# Reading a nanobody interface on an MmcQ/YjbR family protein

The starting design is a nanobody (VHH) that the model cannot place with confidence on its target, an MmcQ/YjbR family DNA-binding protein from Rhizobiaceae. All structures and binding effects here are computed predictions, with no laboratory measurement behind them.

Target: MRTEDLEKRALGLPGAVESAHFGKRDFRVGNRIFMSLPEAGRAVVKFTPDQQKLFLETEPGVCAAVPGGWGLKGWTSVYFADADEDIIGHVMDTAWRNVAPKTLIKTTAGD

Starting design: QVQLVESGGGLVQAGGSLRLSCAVSGRTFSKYAMGWFRQAPGKEREFVAGIDSKGRETYVADSAKGRFTISRDNAKNSVYLQMDSLKPEDTALYYCAAAEGEYFPDILGPDEYDYWGQGTQVTVSS

Predicted starting complex, target first:
């Protein structure tokens, strides 16, 4: 999956906007970050620890815990270059739902 | 164990300035990224400003951009928030917070900070 396709998919999520912090690109909803792009080929998303455990078990070639204490909190690296688009879409949707306003989540649940 | 103690709050007229300080106890202040948050009555705690562990990069919330400046002095184990051009809307309890790590995946999220101070009150009169 190319970086352009990742960006387009992220911005397609309801209420998603692109911004940056500390010179790293990020994607936000409700002014909370659901994904960042710290370097080429690697995205970082916030999962709950339980979600992270599931993705590490089911997608070990795509998902890896961020090193150290941030990884223990659920922050997860996503290596999207050779990943299936459907898997990346599921990853983004999960991360987006973790931070999106509840009213916005409700609007999208019917689809 | 890390303890954070804020000071420098008070009553100030609109247009005035205050400088908040946060003294951080513990051996490894230089490992922590630091943030300032605030909470007005009846509102959720919101991010104000953040600084990485080395003091090289800062981020200031849009509501405070151009008015507030965060800095740190690793030799004194302290982080500062210089607040200029204060407005009544800035009235809140201001908290210092610390998170271990060089990398800031989400500096806006209070859940990402491991240690919190008790807060110092800032009141801006019109």
């Amino acid at each position: 999956m190319r970086t352009e396709d990742l960006e387009k998919r992220a911005l397609g999520l309801p209420g998603a906007v692109e911004s940056a912090h500390f010179g790293k690109r990020d994607f936000r909803v409700g002014n909370r970050i659901f994904m960042s792009l710290p370097e080429a080929g690697r995205a970082v998303v916030k999962f709950t620890p339980d979600q992270q455990k599931l993705f590490l078990e089911t997608e070990p070639g795509v998902c890896a815990a961020v090193p150290g204490g941030w990884g223990l909190k659920g922050w997860t690296s996503v290596y999207f270059a050779d990943a299936d688009e459907d898997i990346i879409g599921h990853v983004m949707d999960t991360a987006w739902r973790n931070v999106a306003p509840k009213t916005l989540i409700k609007t999208t649940a019917g689809d | 164990q890390v303890q954070l103690v804020e000071s420098g709050g008070g009553l100030v007229q609109a247009g005035g300035s205050l400088r908040l300080s946060c003294a951080v106890s513990g051996r490894t202040f230089s490992k922590y990224a630091m943030g300032w948050f605030r909470q007005a009555p009846g509102k959720e705690r919101e991010f104000v400003a953040g600084i990485d562990s080395k003091g090289r990069e800062t981020y200031v919330a849009d509501s405070a951009k151009g008015r507030f400046t965060i800095s740190r002095d690793n030799a004194k184990n302290s982080v500062y928030l210089q607040m200029d051009s204060l407005k009544p809307e800035d009235t809140a309890l201001y908290y210092c917070a610390a998170a271990e790590g060089e990398y800031f995946p989400d500096i806006l999220g209070p859940d990402e900070y491991d240690y919190w101070g008790q807060g110092t009150q800032v009141t801006v009169s019109s």

Residues are numbered sequentially along each chain, not by an antibody scheme. Every change is in the nanobody. Each design is built on and compared with the reference, the best design so far, which stays in place unless an answer says otherwise.

## Design 1

Q: The changes p.Tyr59Ser + p.Tyr103Trp + p.Phe104Gly + p.Gly109Asn alter CDR2 (position 59) and CDR3, where no contacts can yet be assigned. How does the design fare?

A: Predicted affinity increases, and this becomes the reference. Trp103 lies against target Lys24, Ser36, Pro38 and Val44, with a backbone hydrogen bond to Trp70. Gly104 makes a backbone hydrogen bond to target His21, Ser59 meets target Phe22, and Asn109 contacts and hydrogen-bonds to target Arg32. Added aromatic surface and backbone freedom may help, but no single change can be credited.

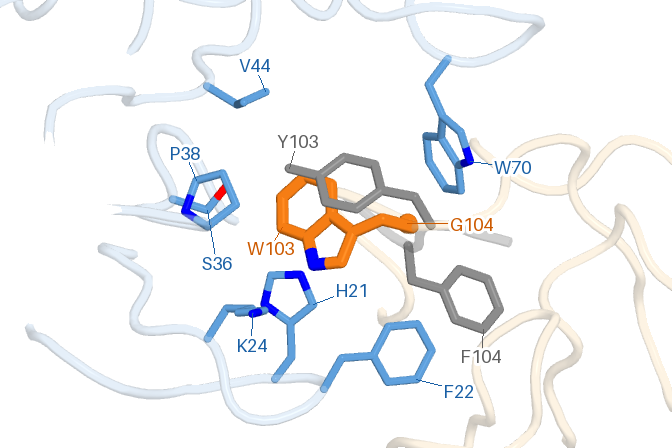
The changes p.Tyr103Trp + p.Phe104Gly near target His21, Lys24 and Trp70, with old side chains gray, new ones orange and target residues blue. These views use one predicted model apiece and draw its polar contacts as dashes; the description keeps to bonds found in a majority of the models.

## Design 2

Q: Asp52 and Ser59 in CDR2 touch target Phe22, while Trp103 and Gly104 hold the contacts just described. What follows from p.Asp52Tyr + p.Ser59Tyr + p.Trp103Ile + p.Gly104Trp?

A: Computed binding goes down, and the pose becomes uncertain. Bulky rings may crowd target Phe22 and His21, while isoleucine offers less surface than tryptophan.

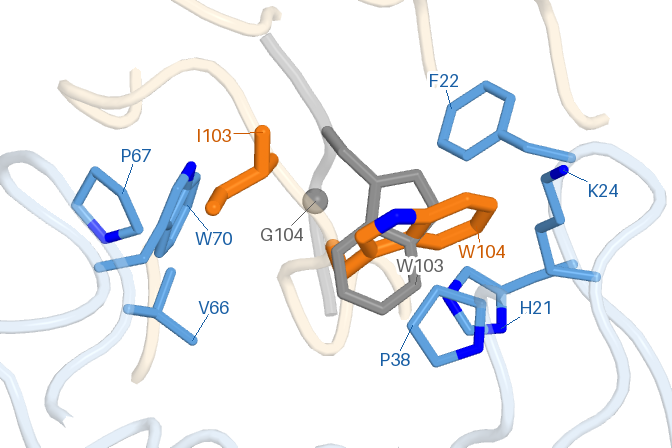
The changes p.Trp103Ile + p.Gly104Trp beside target His21, Phe22 and Trp70.

## Design 3

Q: In CDR3, Pro105 rests on target Val44, Trp70 and Trp75 and makes a backbone hydrogen bond to His21. Asp106 contacts target Ile33 and Trp75. With Ser59 and Trp103 placed as before, what does p.Ser59Tyr + p.Trp103Phe + p.Pro105Met + p.Asp106Gly do?

A: The combination is predicted to weaken binding and leaves no reliable placement. Losing proline's rigidity along with part of the ring at 103 could unsettle the loop.

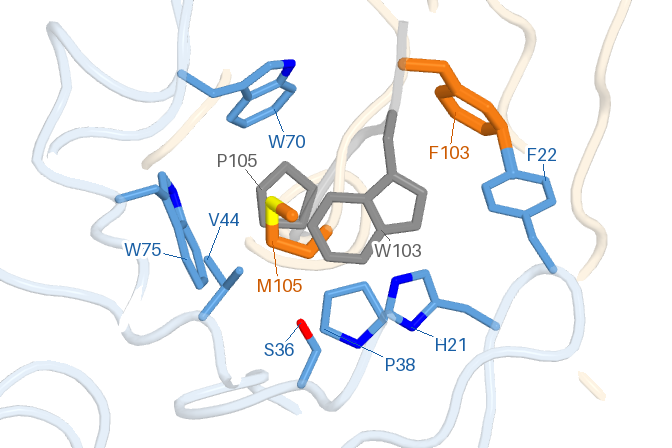
The changes p.Pro105Met + p.Trp103Phe near target His21, Val44, Trp70 and Trp75.

## Design 4

Q: What does p.Pro105Tyr do alone, where proline meets target His21, Val44, Trp70 and Trp75?

A: It brings a predicted loss, and the model cannot settle on a pose. With its present neighbours, the loop may be unable to position the larger ring.

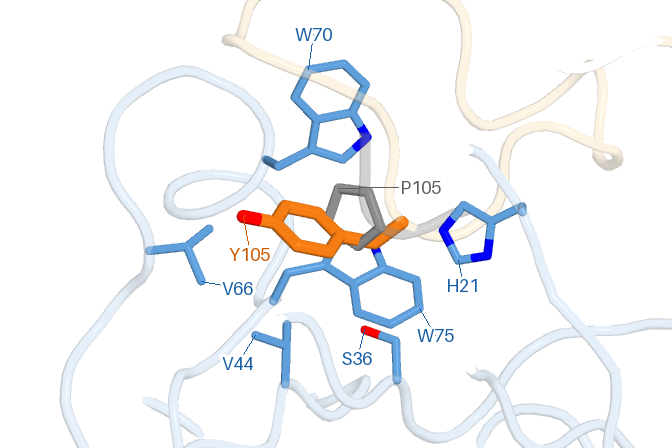
The change p.Pro105Tyr with target Val44, Val66, Trp70 and Trp75.

## Design 5

Q: Ala33 in CDR1 grazes target Phe22, and Pro105 keeps the same partners. What is the effect of p.Ala33Ile + p.Pro105Ser?

A: Computed binding is about the same, so neither change is kept. The nanobody's Ile33 reaches target Phe22 and Trp70. Ser105 retains the target tryptophans but loses Val44 and the bond to His21. Trp103 also leaves target Val44, and Gly104 loses its bond to His21. Gains and losses may cancel.

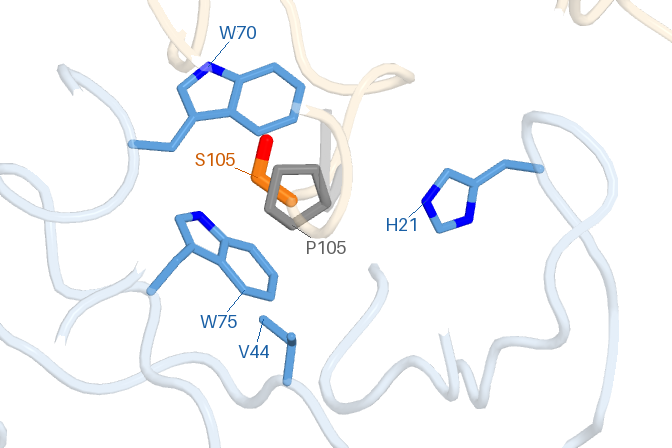
The change p.Pro105Ser near target His21, Val44, Trp70 and Trp75.

## Design 6

Q: Glu57 in CDR2 touches target Phe22. In CDR3, Ile107 lies against target His21 and Phe22, while Pro110 and Tyr113 have no lasting contact. How does p.Glu57Tyr + p.Ile107Leu + p.Pro110Ser + p.Tyr113Phe compare?

A: The design is less likely to bind, by the model, and its placement is unclear. Altered shapes around target Phe22 or a looser CDR3 could be responsible.

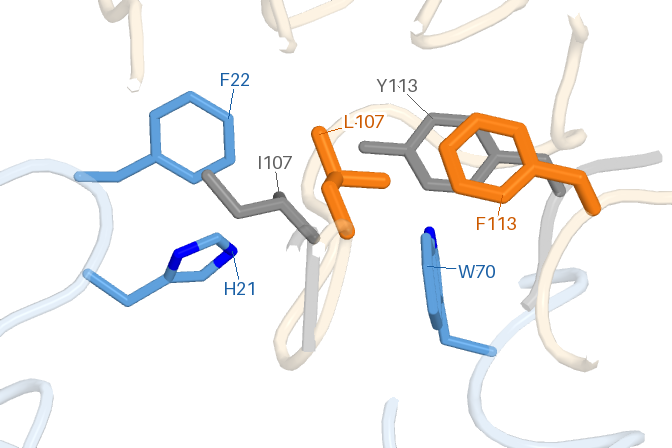
The changes p.Ile107Leu + p.Tyr113Phe, shown with target His21, Phe22 and Trp70.

## Design 7

Q: Asp106 sits against target Ile33 and Trp75. What happens with p.Asp106Gly alone?

A: Computed binding goes up, giving a new reference. Gly106 only brushes target Trp70 and Trp75, but Leu108 and Asn109 now reach target Ile33, and Asn109 hydrogen-bonds to its backbone. Asp52 leaves target Phe22, Trp103 leaves target Pro38, and Glu100 loses a backbone bond to target Trp70. Removing a charge from nonpolar surroundings probably lets the loop settle closer. Design 3 included this change, so a group's result can conceal a useful member.

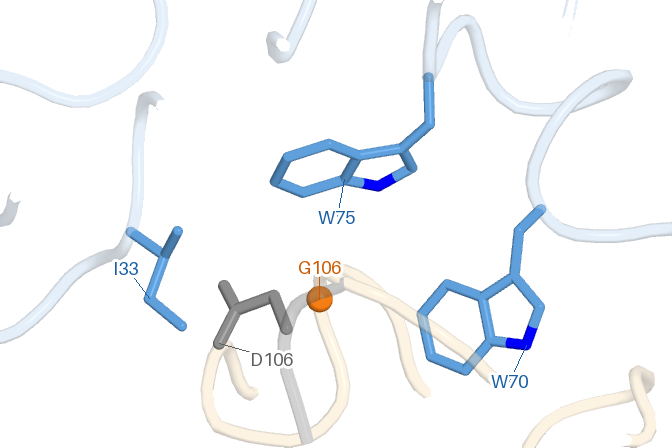
The change p.Asp106Gly beside target Ile33, Trp70 and Trp75.

## Design 8

Q: Asn109 contacts target Arg32 and Ile33 and hydrogen-bonds to the latter's backbone. What does p.Asn109Lys do?

A: Predicted affinity decreases sharply, and no dependable pose remains. Lysine probably cannot reproduce the short amide's hydrogen bond, and it brings positive charge near target Arg32.

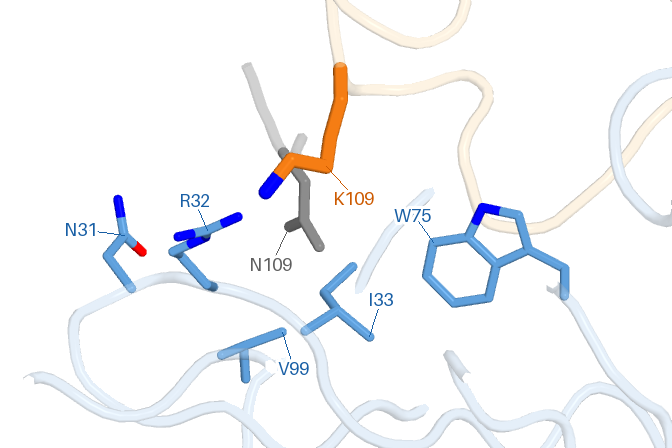
The change p.Asn109Lys near target Asn31, Arg32 and Ile33.

## Design 9

Q: Gly50 and Thr58 in CDR2 skim target Phe22. In CDR3, Glu100 lightly touches target Gly69 and Trp70, and Gly106 brushes target Trp70 and Trp75. What comes of p.Gly50Tyr + p.Thr58Trp + p.Glu100Ile + p.Gly106Lys?

A: The predicted loss is large, with no trustworthy pose. Light contact need not mean spare room: the bigger side chains may clash, and Lys106 returns a charge to a nonpolar spot.

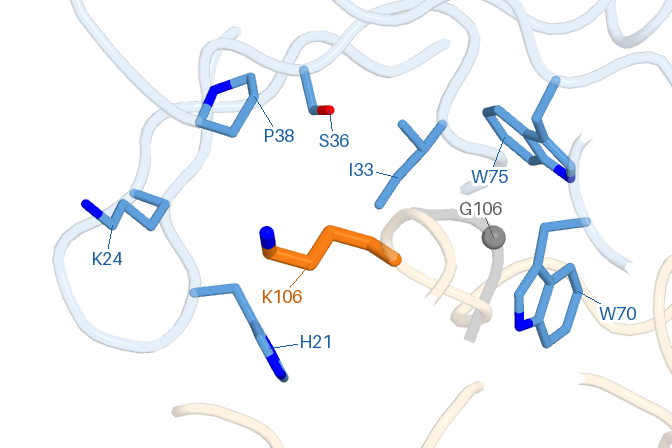
The change p.Gly106Lys near target Ile33, Trp70 and Trp75.

## Design 10

Q: Pro105 rests on target Val44, Trp70 and Trp75. Glu112 in CDR3 contacts target Lys46, Trp70 and Trp75, with a salt bridge to Lys46, a hydrogen bond to Trp75 and a backbone bond to Lys73. How does p.Pro105Tyr + p.Glu112Gln fare?

A: The pair is predicted to strengthen binding and is carried into the reference. Tyr105 keeps proline's partners and adds target Val66. Gln112 still touches target Lys46 and hydrogen-bonds to Trp75, but gives up the salt bridge, Trp70 and Lys73. Asp52 regains target Phe22. Target His21 gains a contact from Ser59 and a backbone bond from Gly104, while losing Leu108.

Tyrosine seems to fill this hydrophobic patch more fully. The contrast with Design 4 suggests that it depends on Gly106, Gln112 or both.

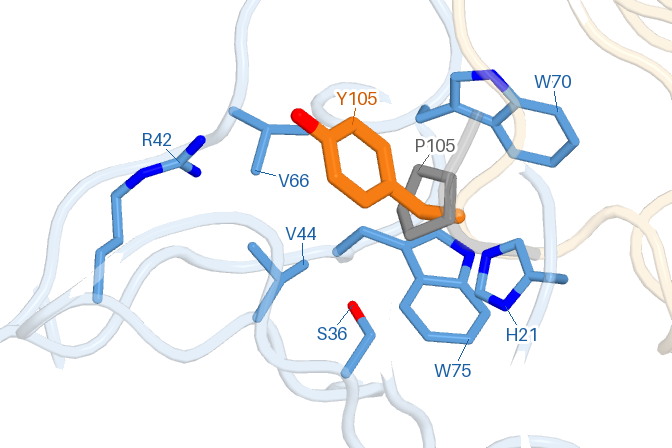
The change p.Pro105Tyr among target Val44, Val66, Trp70 and Trp75.

## Design 11

Q: Asp52 touches target Phe22. What is the effect of p.Asp52Ser?

A: There is a predicted gain, and the reference now includes Ser52. The contact with target Phe22 remains, and Glu100 gains a backbone hydrogen bond to target Lys73. A small neutral side chain probably suits the aromatic ring better than a carboxylate, which is costly to shield from water.

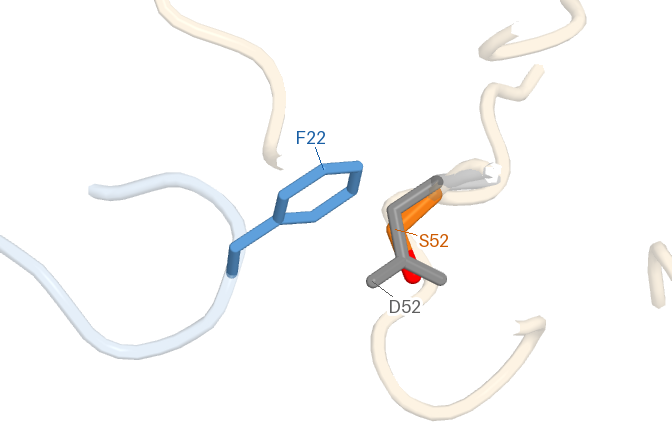
The change p.Asp52Ser next to target Phe22.

## Design 12

Q: Tyr105 contacts target Val44, Val66, Trp70 and Trp75. What happens with p.Tyr105Pro?

A: Computed binding goes down steeply. Proline reaches only target Val44 and Trp75. Ser52 loses target Phe22, and the backbone bonds from Glu100 to target Lys73 and Gly104 to target His21 disappear. This isolates the value of tyrosine in the present loop, where it appears to steady the wider interface.

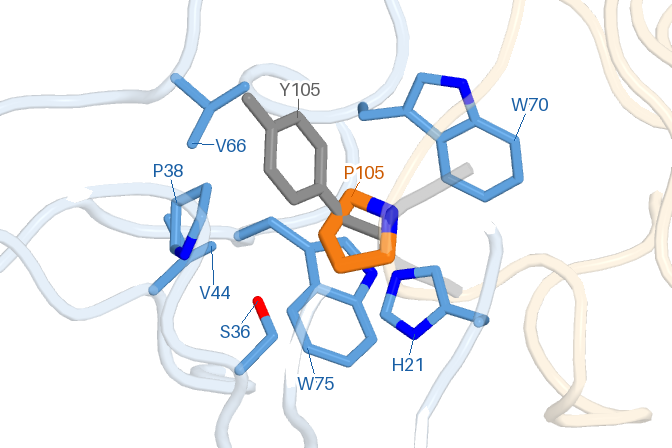
The change p.Tyr105Pro with target Val44, Val66, Trp70 and Trp75.

## Design 13

Q: Lys54 in CDR2 makes no persistent contact with the target. What does p.Lys54Ser do?

A: Predicted affinity decreases. Ser54 likewise has no stable partner, and Glu100 loses its backbone bond to target Lys73. The contacts at position 54 do not explain this result.

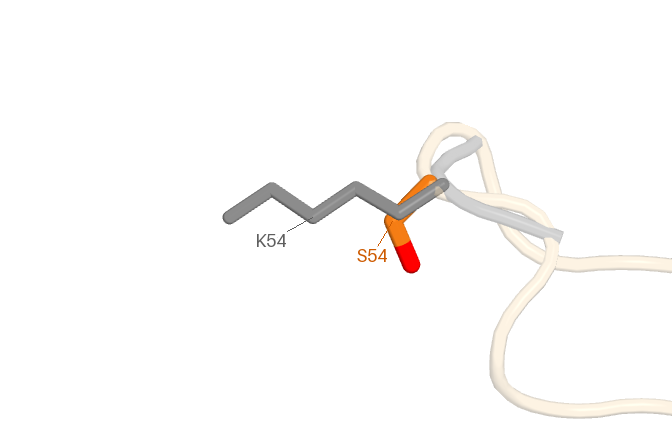
The change p.Lys54Ser, with no target residue close enough to draw.

## Design 14

Q: Ala33 now grazes target Trp70, and Gly101 in CDR3 skims target Gly69 and Trp70. How does p.Ala33Ser + p.Gly101Ala compare?

A: The design is much less likely to bind, by the model. Ser33 has no lasting contact, while Ala101 presses on target Gly69 and Trp70. Framework Glu44 gains a salt bridge to target Arg32, and Gln112 gains target Trp70 and a backbone bond to Lys73. However, Ser52 leaves target Phe22, Ala99 leaves target Trp70, and Glu100 loses its bond to target Lys73. The added methyl may displace the loop, though Ser33 could also be responsible.

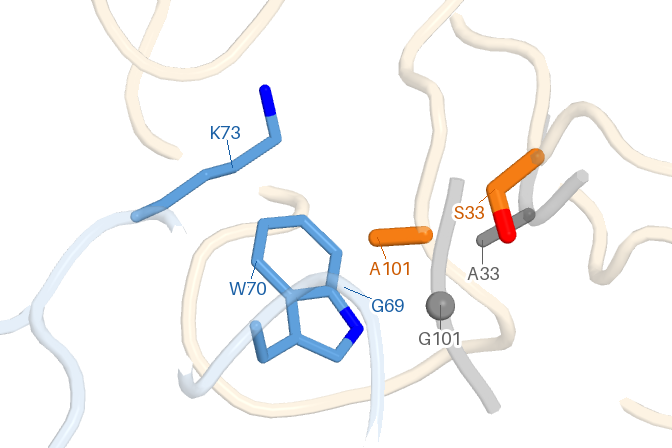
The changes p.Gly101Ala + p.Ala33Ser near target Gly69, Trp70 and Lys73.

## Design 15

Q: Trp103 and Ile107 both contact target His21 and Phe22, and Trp103 also meets Lys24. Tyr105 occupies its hydrophobic patch, and Pro110 touches target Arg32. What follows from p.Trp103Phe + p.Tyr105Pro + p.Ile107Asn + p.Pro110Glu?

A: A large predicted loss follows, and the pose is unresolved. Proline at 105 is already costly in Design 12, and reducing nonpolar surface at 103 and 107 may compound that.

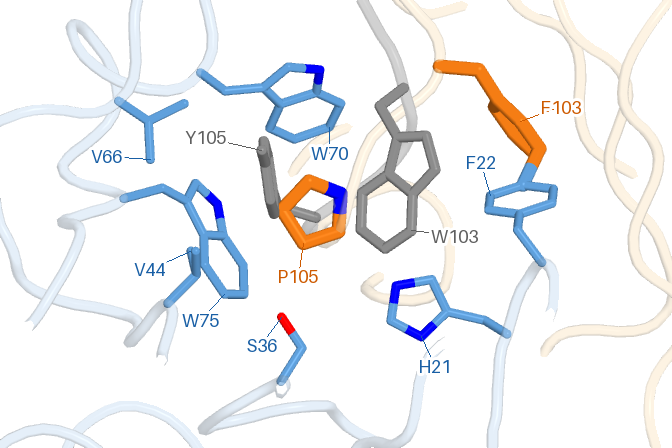
The changes p.Tyr105Pro + p.Trp103Phe near target His21, Phe22, Val44 and Trp70.

## Design 16

Q: Gly50 skims target Phe22, Gly101 skims target Gly69 and Trp70, Tyr105 sits in its patch, and Leu108 lies against target Arg28 and Ile33. What does p.Gly50Asn + p.Gly101Ser + p.Tyr105Gly + p.Leu108Val do?

A: It is predicted to weaken binding greatly, leaving the placement in doubt. Removing the tyrosine ring probably empties the patch, although the other changes may contribute.

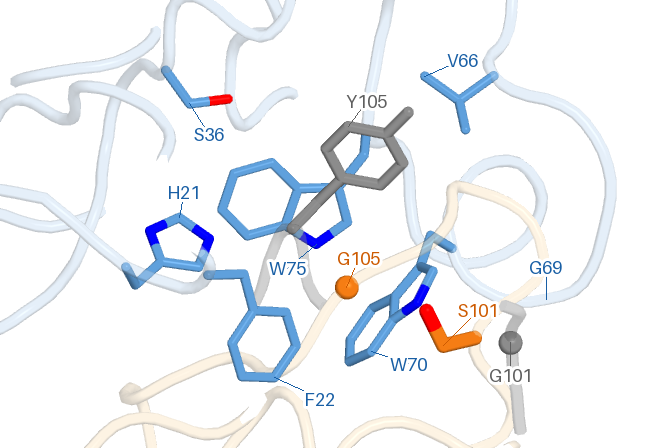
The changes p.Tyr105Gly + p.Gly101Ser, laid onto the earlier design's pose near target Val66, Gly69, Trp70 and Trp75.

## Design 17

Q: Gly50 and Ile107 border target Phe22, with Ile107 also touching His21. Pro110 meets target Arg32, and Asp114 in CDR3 forms a salt bridge with target Lys73. What is the effect of p.Gly50Thr + p.Ile107Leu + p.Pro110Met + p.Asp114Asn?

A: Predicted affinity decreases markedly, and the model finds no convincing pose. Asparagine cannot keep the salt bridge, and the other changes may disturb the fit or loop shape.

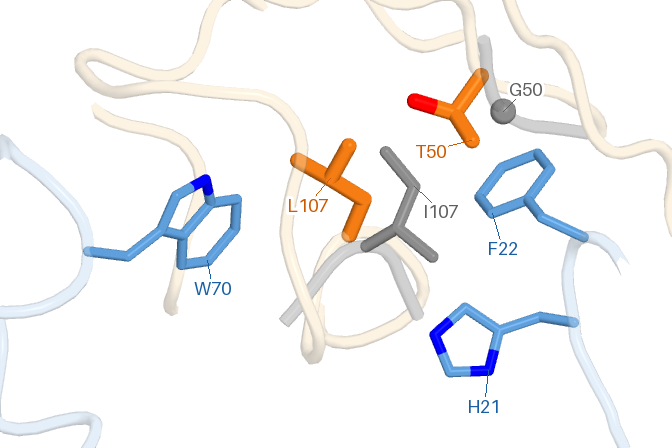
The changes p.Ile107Leu + p.Gly50Thr near target His21, Phe22 and Trp70.

## What the target wants from a binder

Design 11 is the best overall, with a confidently modelled interface and far better predicted binding than the start. It carries p.Asp52Ser + p.Tyr59Ser + p.Tyr103Trp + p.Phe104Gly + p.Pro105Tyr + p.Asp106Gly + p.Gly109Asn + p.Glu112Gln.

Final design: QVQLVESGGGLVQAGGSLRLSCAVSGRTFSKYAMGWFRQAPGKEREFVAGISSKGRETSVADSAKGRFTISRDNAKNSVYLQMDSLKPEDTALYYCAAAEGEWGYGILNPDQYDYWGQGTQVTVSS

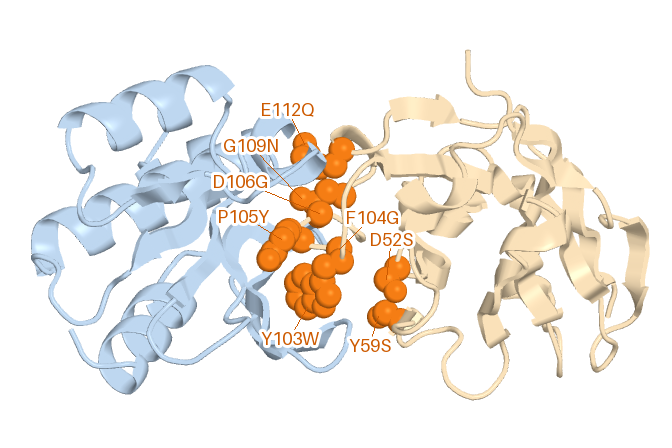
The whole final complex, with the target pale blue, the nanobody pale orange and side chains that differ from the start as orange spheres.

The predictions favor an interface carried mainly by CDR3. Single changes support an aromatic Tyr105 against target Val44, Val66, Trp70 and Trp75, given this surrounding loop. They also support a minimal Gly106, a neutral amide at 109 bonding to the backbone of target Ile33, and a small, uncharged Ser52 beside target Phe22.

Other features are not tested alone. Nonpolar Trp103 and Ile107 cover target His21 and Phe22, helped by Glu57, Ser59 and the Gly104 backbone. Leu108 meets target Arg28 and Ile33, Pro110 meets target Arg32, Gln112 hydrogen-bonds to target Trp75, and acidic Asp114 pairs with target Lys73.

The predictions argue against charge at 106, lysine at 109, aspartate at 52, serine at 54, and returning Tyr105 to proline. More tentatively, since the evidence comes from combined changes, they favor avoiding added bulk at Gly50, Ser59, Gly101 and Gly104.